The target is the transcriptional regulatory protein OmpR from Planctomycetota.

Target sequence: MVASPSTTYRVLIADDDAGFRETLESILEPHFLTLSVPSAERALEIVEHEPIHLALFDMHMHLLTGLDALRIIQQVRTGLPCILITADLTERLAQEARAAQAYGVLRKPVSRRDLLSEVYTALRDRYHDPNIPCTVS

Starting nanobody (both chains are numbered sequentially): QVQLVQSGGGLVQAGGSLRLSCAASVRISSIDILGWYRQAPGKQRELVADILNDGRTGYADSGKGRFTISRDNAKNTVYLQMNRLKPEDTAVYYCHALIFRGGIISAWGQGTQVTVSS

Modelled complex:
Amino acid sequence: MVASPSTTYRVLIADDDAGFRETLESILEPHFLTLSVPSAERALEIVEHEPIHLALFDMHMHLLTGLDALRIIQQVRTGLPCILITADLTERLAQEARAAQAYGVLRKPVSRRDLLSEVYTALRDRYHDPNIPCTVS
Amino acid sequence: QVQLVQSGGGLVQAGGSLRLSCAASVRISSIDILGWYRQAPGKQRELVADILNDGRTGYADSGKGRFTISRDNAKNTVYLQMNRLKPEDTAVYYCHALIFRGGIISAWGQGTQVTVSS
């Protein structure tokens, strides 16, 4: 049995692919309060107005990339854990994401186990909540 | 405080053109992202086009190839040129500004009705 966190964490999803966005929502909604938007620009507005604890950005969106959004977020909301999701993970992208202080990068297709593990680990590392599970089954 | 004042819009026949204008109360060179959104009745507000301060532009699929976003720093104005208008483009159009300086400042224009008759 997974222990419930003392806080209901709010996870933001930005991806212009509605099908993939729905897939991420279905994986995350049993565990978190999810907010999803089809663009980085909308995500940035959400970050300003909502208490977001973690953000997931698809790399390729219509104008701002996930990496662009990550760089902006770290300037205006330092310490918000951000995970980049991409179909084309390269060494260069991984280095750029690390330099931009991404918490992590996930390669598409994303398994339920890997997604939940990465999200829970990021939340545990950032917020130090002892009720956050260490393992996901 | 950023204020955005829109002009343009109105009724146009299908196949026609309109140019929407949005004037900012601050220098638009200091605005990081300027954009146009639209909201049709019963639908959520959706992005149409946006432009970064570095000149990069992005377009939603619904208007790609027909719509052009541009900025005129001297006139402190962002434009949306809409060509080959379709009845599906009927909506209230909103200008939007984002500034990333010590936080995220977001401002919206008042909205402009665009109606495309068949």
């Amino acid at each position: 049995m997974v222990a419930s966190p003392s806080t209901t964490y709010r996870v933001l999803i930005a991806d212009d692919d509605a099908g993939f966005r729905e897939t991420l929502e279905s994986i995350l909604e049993p565990h978190f309060l999810t907010l999803s938007v089809p663009s980085a620009e909308r995500a940035l507005e959400i970050v300003e107005h909502e208490p977001i604890h973690l953000a997931l950005f698809d790399m390729h969106m219509h104008l701002l990339t996930g990496l662009d959004a990550l760089r902006i977020i770290q300037q205006v909301r330092t310490g918000l854990p951000c995970i980049l999701i991409t179909a084309d993970l390269t060494e260069r992208l991984a280095q750029e994401a690390r330099a931009a202080q991404a918490y992590g990068v996930l390669r598409k297709p994303v398994s339920r186990r890997d997604l939940l593990s990465e999200v829970y680990t990021a939340l545990r590392d950032r917020y130090h909540d002892p009720n956050i599970p260490c393992t996901v089954s | 405080q950023v204020q955005l004042v829109q002009s343009g819009g109105g009724l146009v026949q299908a196949g026609g053109s309109l140019r929407l204008s949005c004037a900012a109360s601050v220098r638009i060179s200091s605005i990081d992202i300027l954009g146009w959104y639209r909201q049709a009745p019963g639908k959520q507000r959706e992005l149409v086009a946006d432009i970064l301060n570095d000149g990069r532009t992005g377009y939603a699929d619904s208007g790609k190839g027909r719509f052009t976003i541009s900025r005129d720093n001297a006139k402190n104005t962002v434009y949306l040129q809409m060509n080959r208008l379709k009845p599906e483009d009927t909506a209230v159009y909103y200008c939007h500004a984002l500034i990333f300086r010590g936080g995220i400042i977001s401002a919206w224009g008042q909205g402009t009705q665009v109606t495309v008759s068949s």

All structures and binding effects here come from computation, not measurement.

## Candidate 1: position 103

The first edit puts tyrosine in place of Gly103, a CDR3 residue that only grazes the target's Glu48 and Val76. With it, the nanobody is predicted to bind worse than the starting design, which remains our baseline, the best design so far. No reliable binding arrangement emerges, so the contacts cannot tell us why.

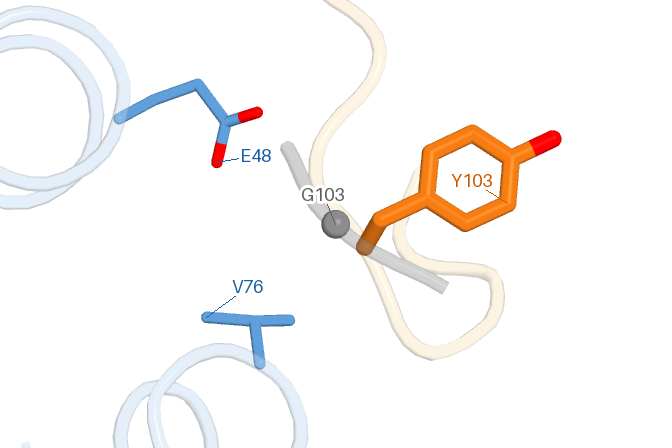
Tyrosine in place of Gly103 near the target's Glu48 and Val76, with the old residue gray, the new one orange and target residues blue. Only one of the repeated predictions is pictured each time, with dashes for its possible hydrogen bonds; the text counts only contacts that most of the models share.

## Candidate 2: positions 33 and 103

Here we have tyrosine in place of Ile33 and histidine in place of Gly103. Ile33, in CDR1, rests against the target's Glu41 and Leu64. The pair is predicted to bind far more strongly and becomes the baseline.

Tyr33 lies against the target's Glu41 and Leu63, while His103 stays peripheral. The binder's Asp50 now leans on target His62, and its Arg56 hydrogen-bonds to the backbone of target Leu63. A ring with a polar tip may suit this partly charged, partly greasy patch, though neither edit can be credited alone.

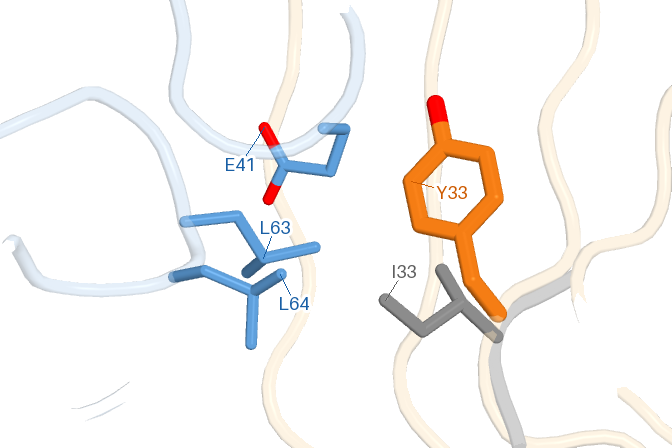
Tyrosine in place of Ile33, with the target's Glu41, Leu63 and Leu64.

## Candidate 3: positions 33 and 100

Next come phenylalanine in place of Tyr33, which meets the target's Glu41 and Leu63, and isoleucine in place of Phe100, a CDR3 residue nestled against the target's Leu44 and Ile72. The combination sharply impairs predicted binding and is dropped.

The modeled complex is too uncertain to read. Losing the tyrosine hydroxyl could matter, as could trading a broad ring for a shorter, branched side chain.

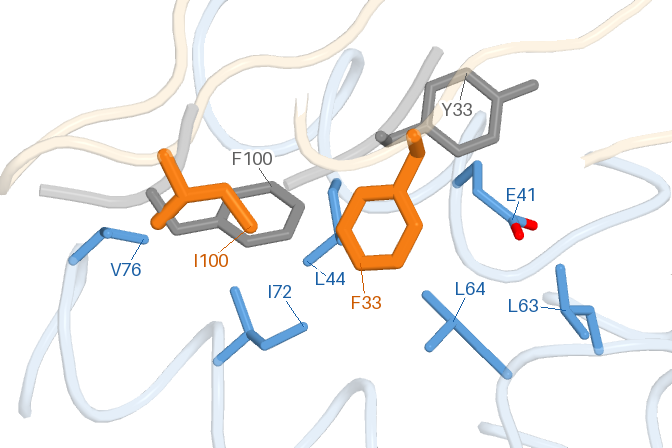
Phenylalanine in place of Tyr33 and isoleucine in place of Phe100, with the target's Glu41, Leu44, Leu63, Leu64, Ile72 and Val76.

## Candidate 4: positions 104 and 106

This candidate has asparagine in place of Ile104 and tyrosine in place of Ser106, both in CDR3. Ile104 contacts the target's Leu44, Glu48 and Val76, with a backbone hydrogen bond to Glu48, and Ser106 hydrogen-bonds to target Glu45. When both edits enter the baseline, predicted binding is greatly weakened, so they are left behind.

No dependable complex results. Polar asparagine may be a poor partner for leucine and valine, or tyrosine may be too bulky.

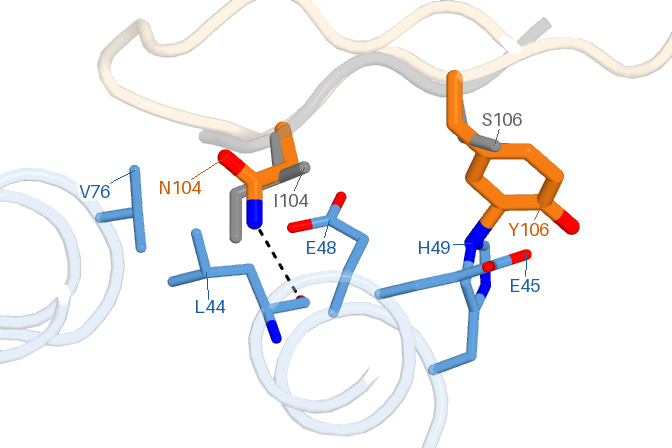
Asparagine in place of Ile104 and tyrosine in place of Ser106, with the target's Leu44, Glu45, Glu48, His49 and Val76.

## Candidate 5: arginine at 106

Now arginine goes in place of Ser106, which both touches and hydrogen-bonds to the target's Glu45. The modeled complex suggests much looser binding, and serine stays.

Arg106 forms a salt bridge with target Glu48 but leaves Glu45. A positive charge looks natural beside an acidic helix, yet the new pairing apparently cannot make up for the close fit it displaces.

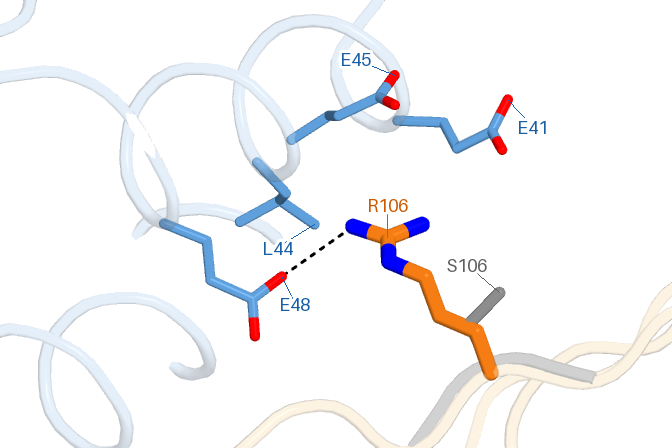
Arginine in place of Ser106, with the old binder laid onto the new pose and the target's Glu41, Leu44, Glu45 and Glu48 shown.

## Candidate 6: tyrosine at 106

Tyrosine in place of Ser106, the neighbor of target Glu45, is now the only edit. It makes for an essentially unchanged binder in the prediction, and the baseline stands.

Tyr106 lies along the target's Glu45 and Glu48 and hydrogen-bonds to its His49. Unlike arginine, it stays against Glu45, which may be why it is tolerated. This also points to Asn104 as the likely problem in candidate 4.

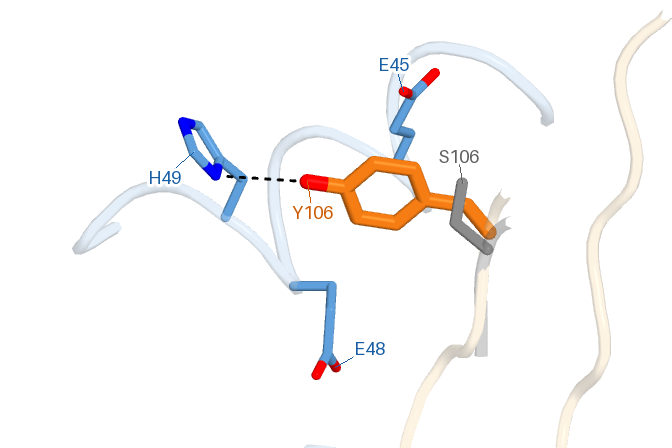
Tyrosine in place of Ser106, with the target's Glu45, Glu48 and His49.

## Candidate 7: positions 50 and 52

In CDR2, we have glutamine in place of Asp50 and methionine in place of Leu52. Asp50 hydrogen-bonds to the target's His62 and touches Leu63, close to the like-charged Glu41. Leu52 sits against the target's Leu63 and Leu64. With these edits, the nanobody is expected to bind far worse, and neither is kept.

The arrangement becomes uncertain. Removing a possible charge repulsion is not enough here, perhaps because the longer side chains disturb a snug fit.

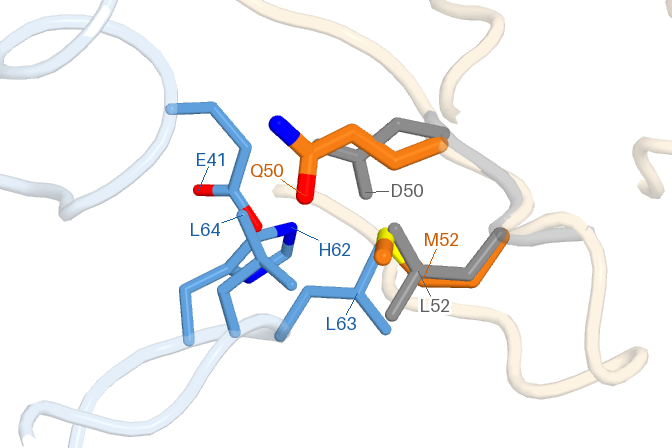
Glutamine in place of Asp50 and methionine in place of Leu52, laid onto the earlier pose beside the target's Glu41, His62, Leu63 and Leu64.

## Candidate 8: positions 50 and 102

This time it is glutamate in place of Asp50, the partner of target His62, and lysine in place of Gly102, which skims the target's Gln75 and Val76 from CDR3. The candidate is predicted to bind more weakly than the baseline and is set aside.

Glu50 remains near target Glu41 but loses His62, as does the binder's Leu47. Lys102 hardly reaches the target. The binder's Phe100 gains contact with target Leu64, and His103 hydrogen-bonds to target Glu48, but these may not offset losing His62. Aspartate's shorter reach could matter, although the lysine may share the blame.

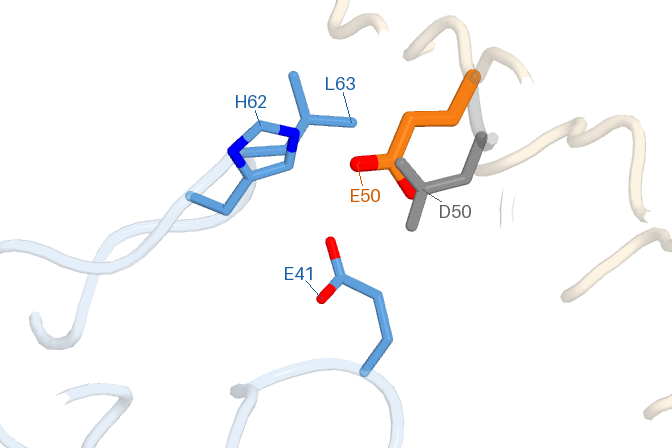
Glutamate in place of Asp50, with the target's Glu41, His62 and Leu63.

## Candidate 9: leucines at 33 and 100

Consider leucine in place of both Tyr33 and Phe100, whose rings cover the target's Glu41 and Leu63, and its Leu44 and Ile72, respectively. These edits severely impair predicted binding and go no further.

There is no trustworthy complex to inspect. Together with candidate 3, this suggests that hydrophobicity alone is insufficient at one or both positions.

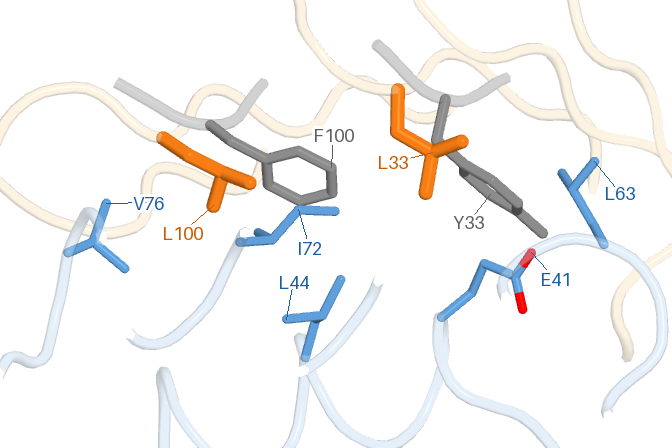
Leucine in place of Tyr33 and Phe100, with the target's Glu41, Leu44, Leu63, Ile72 and Val76.

## Candidate 10: positions 34 and 56

The edits are phenylalanine in place of Leu34, a CDR1 residue with no lasting target contact, and lysine in place of Arg56. From CDR2, Arg56 bonds to the backbone of target Leu63 and forms a salt bridge with target Asp68. Predicted binding is weakened, so the baseline holds.

Lys56 keeps the backbone bond but loses Asp68. Arginine's branched tip can serve several partners at once, which may explain the difference. Phe34 makes no steady contact either, but could affect the nanobody's own packing.

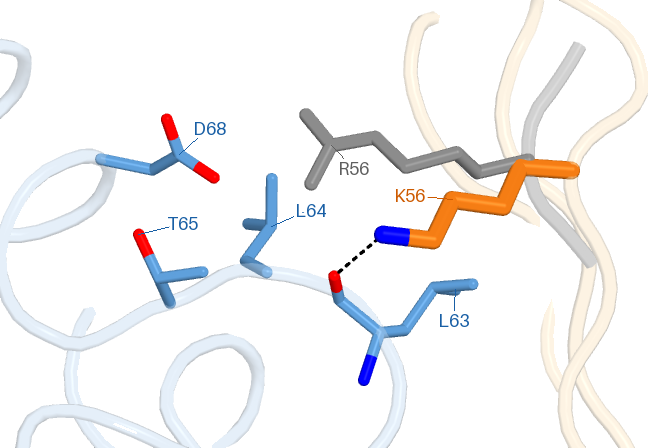
Lysine in place of Arg56, with the target's Leu63, Leu64, Thr65 and Asp68.

## Candidate 11: positions 52 and 59

Here CDR2 receives proline in place of Leu52, which lies on the target's Leu63 and Leu64, and asparagine in place of Tyr59, which brushes target His62. Modeling suggests the pair loosens binding drastically, and it is discarded.

No clear arrangement survives. Proline shortens a hydrophobic side chain and constrains the backbone, either of which could hurt, but Asn59 may also contribute.

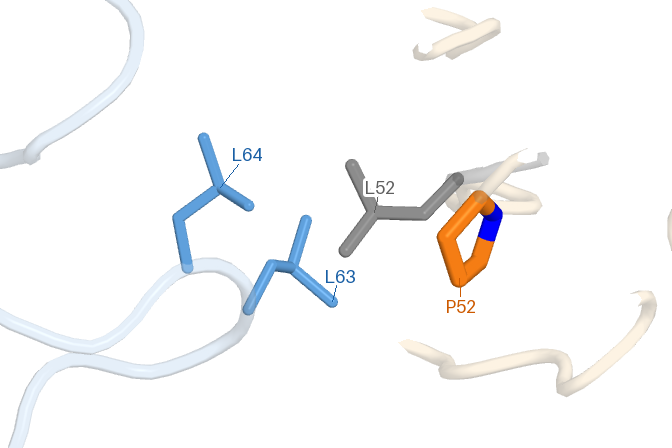
Proline in place of Leu52, with the target's Leu63 and Leu64.

## Candidate 12: positions 58 and 103

This candidate carries alanine in place of Gly58, in CDR2, and arginine in place of His103. Gly58 only skirts the target's His62 and Leu63, as His103 does its Glu48 and Val76. The pair makes for a better predicted binder and becomes the baseline.

Ala58 settles against the target's His62 and Leu63, and Arg103 forms a salt bridge with its Glu48. Either could help, since each adds an interaction where there was little to lose.

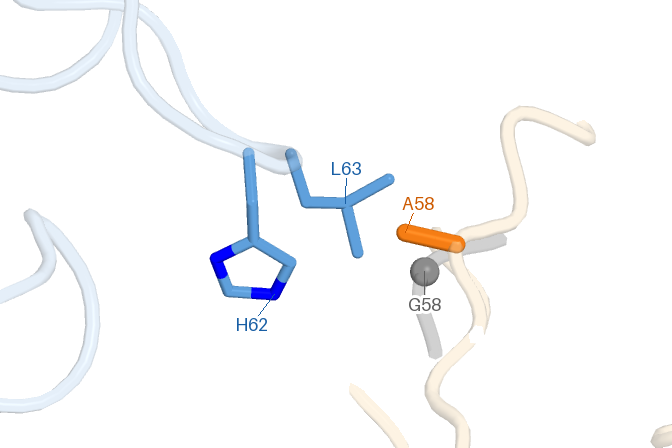
Alanine in place of Gly58, with the target's His62 and Leu63.

## Candidate 13: position 104

The single edit is leucine in place of Ile104, which contacts the target's Leu44, Glu48 and Val76. With leucine, the nanobody is expected to bind better, and the edit is carried forward.

Leu104 keeps those neighbors and adds target Val47. Branching farther from the backbone probably lets it fill this hydrophobic patch more fully. Nearby binder contacts shift too: the backbone hydrogen bond to target Glu48 passes from position 104 to Ser106, and Trp108 replaces His96 in bonding to target Glu45. Arg103 loses its salt bridge, so that pairing seems dispensable.

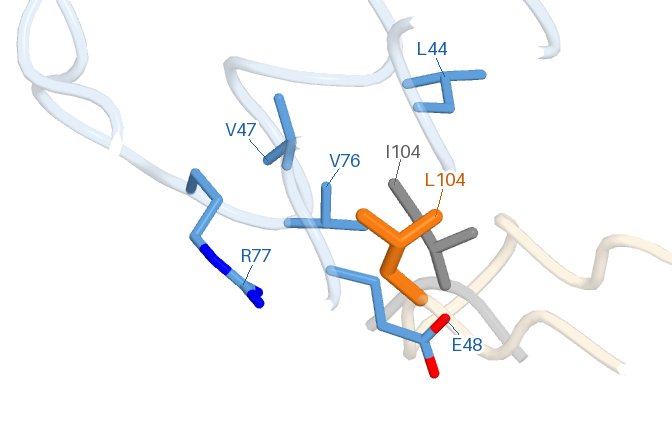
Leucine in place of Ile104, with the target's Leu44, Val47, Glu48, Val76 and Arg77.

## Candidate 14: position 98

Next is phenylalanine in place of Leu98, a CDR3 residue resting on the target's Glu41 and Leu44. This nanobody is predicted to bind more weakly, so leucine stays.

Phe98 contacts the target's Leu44, Glu45 and Glu48. The binder's Leu104 loses target Leu44, while His96 and Ser106 no longer lie against target Glu45. The larger ring seems to crowd out its neighbors, despite new hydrogen bonds from the binder's Tyr37 and His96 to target Arg42.

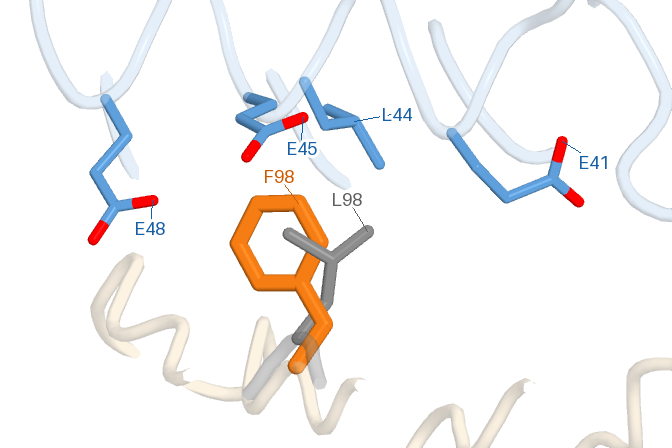
Phenylalanine in place of Leu98, with the target's Glu41, Leu44, Glu45 and Glu48.

## Candidate 15: positions 100 and 105

We now have glutamine in place of Phe100 and leucine in place of Ile105. Phe100 at this point meets the target's Leu44, Leu64 and Ile72, while Ile105 scarcely reaches target Glu48. The edits badly impair predicted binding and are not adopted.

The complex is again unresolved. A polar amide among hydrophobic residues is the likelier cause, although Phe100 is never changed alone.

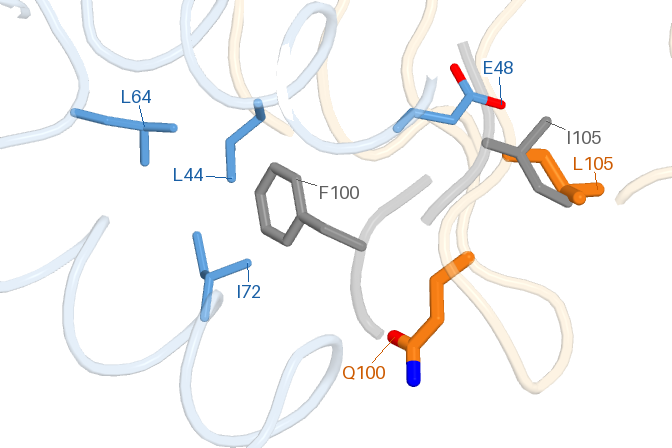
Glutamine in place of Phe100 and leucine in place of Ile105, laid onto the earlier pose beside the target's Leu44, Glu48, Leu64 and Ile72.

## Candidate 16: positions 57 and 58

Back in CDR2, the edits are leucine in place of Thr57, which grazes target Leu63, and phenylalanine in place of Ala58, which touches target His62. When they are introduced, predicted binding improves, giving a new baseline.

Leu57 remains marginal, and Phe58 lies against target His62. A ring may offer the histidine more surface than a methyl group does, but the partners are unchanged and the two edits arrive together.

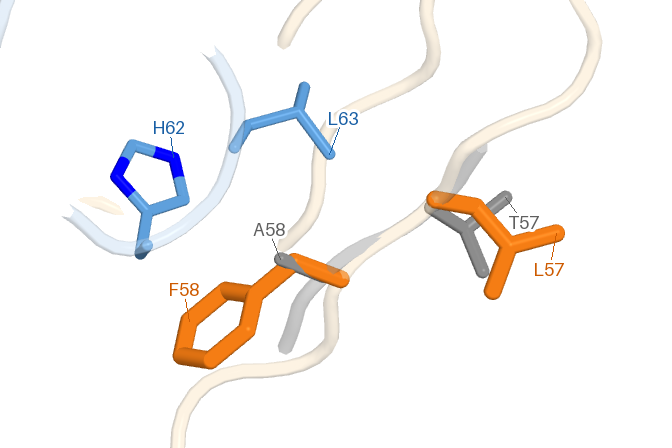
Leucine in place of Thr57 and phenylalanine in place of Ala58, with the target's His62 and Leu63.

## Candidate 17: position 57

Here valine goes in place of Leu57, which has only a glancing contact with target Leu63. The modeled complex suggests no real change in binding, and leucine is retained.

Val57 is just as peripheral, which probably explains why the choice matters so little.

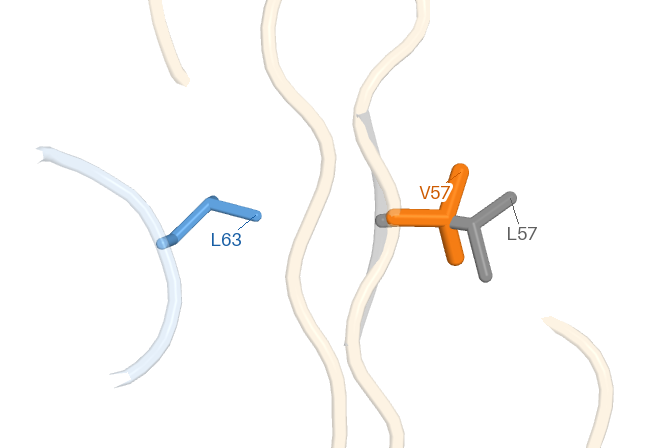
Valine in place of Leu57, with the target's Leu63.

## The resulting design

The best design is candidate 16, which differs from the start by Tyr33, Leu57, Phe58, Arg103 and Leu104. It is predicted to bind far better than the starting nanobody, with a confidently modeled interface.

Final sequence: QVQLVQSGGGLVQAGGSLRLSCAASVRISSIDYLGWYRQAPGKQRELVADILNDGRLFYADSGKGRFTISRDNAKNTVYLQMNRLKPEDTAVYYCHALIFRGRLISAWGQGTQVTVSS

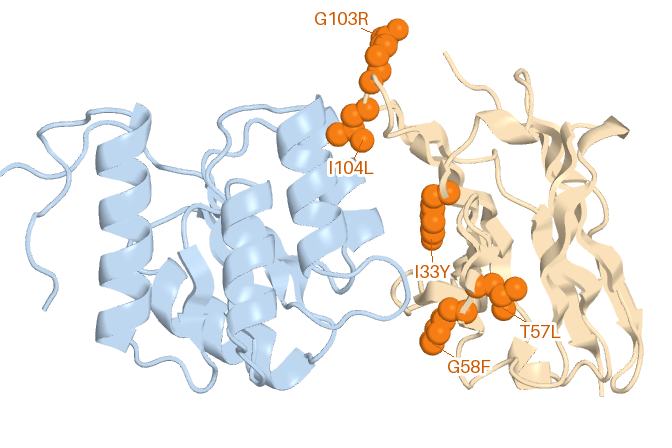
The final complex, with the target pale blue, the binder pale orange and side chains that differ from the start as orange spheres.

## What this target wants

Along the target's helical face, the predictions favor well-fitted hydrophobic side chains from CDR3. The clearest case is the binder's Leu104 against the target's Leu44, Val47 and Val76. They also favor leucine at 98, over target Glu41 and Leu44, and keeping Phe100 against target Leu64 and Ile72. Serine or tyrosine at 106 preserves contact with target Glu45, which the binder's His96 and Trp108 also meet.

Around the target loop from His62 to Leu64, the favored binder has aromatic Tyr33 and Phe58, hydrophobic Leu52, a short Asp50 bonding to target His62, and Arg56 linking the loop's backbone to target Asp68. These preferences come from paired edits and are less certain individually. The framework's Tyr37 and Leu47 add support at target Arg42 and His62.

The predictions argue against polar side chains at binder positions 100 and 104, extra bulk at 98, a longer side chain at 50, tyrosine at 103 and arginine at 106. Even on this glutamate-rich surface, they favor preserving close packing over trading it for a salt bridge.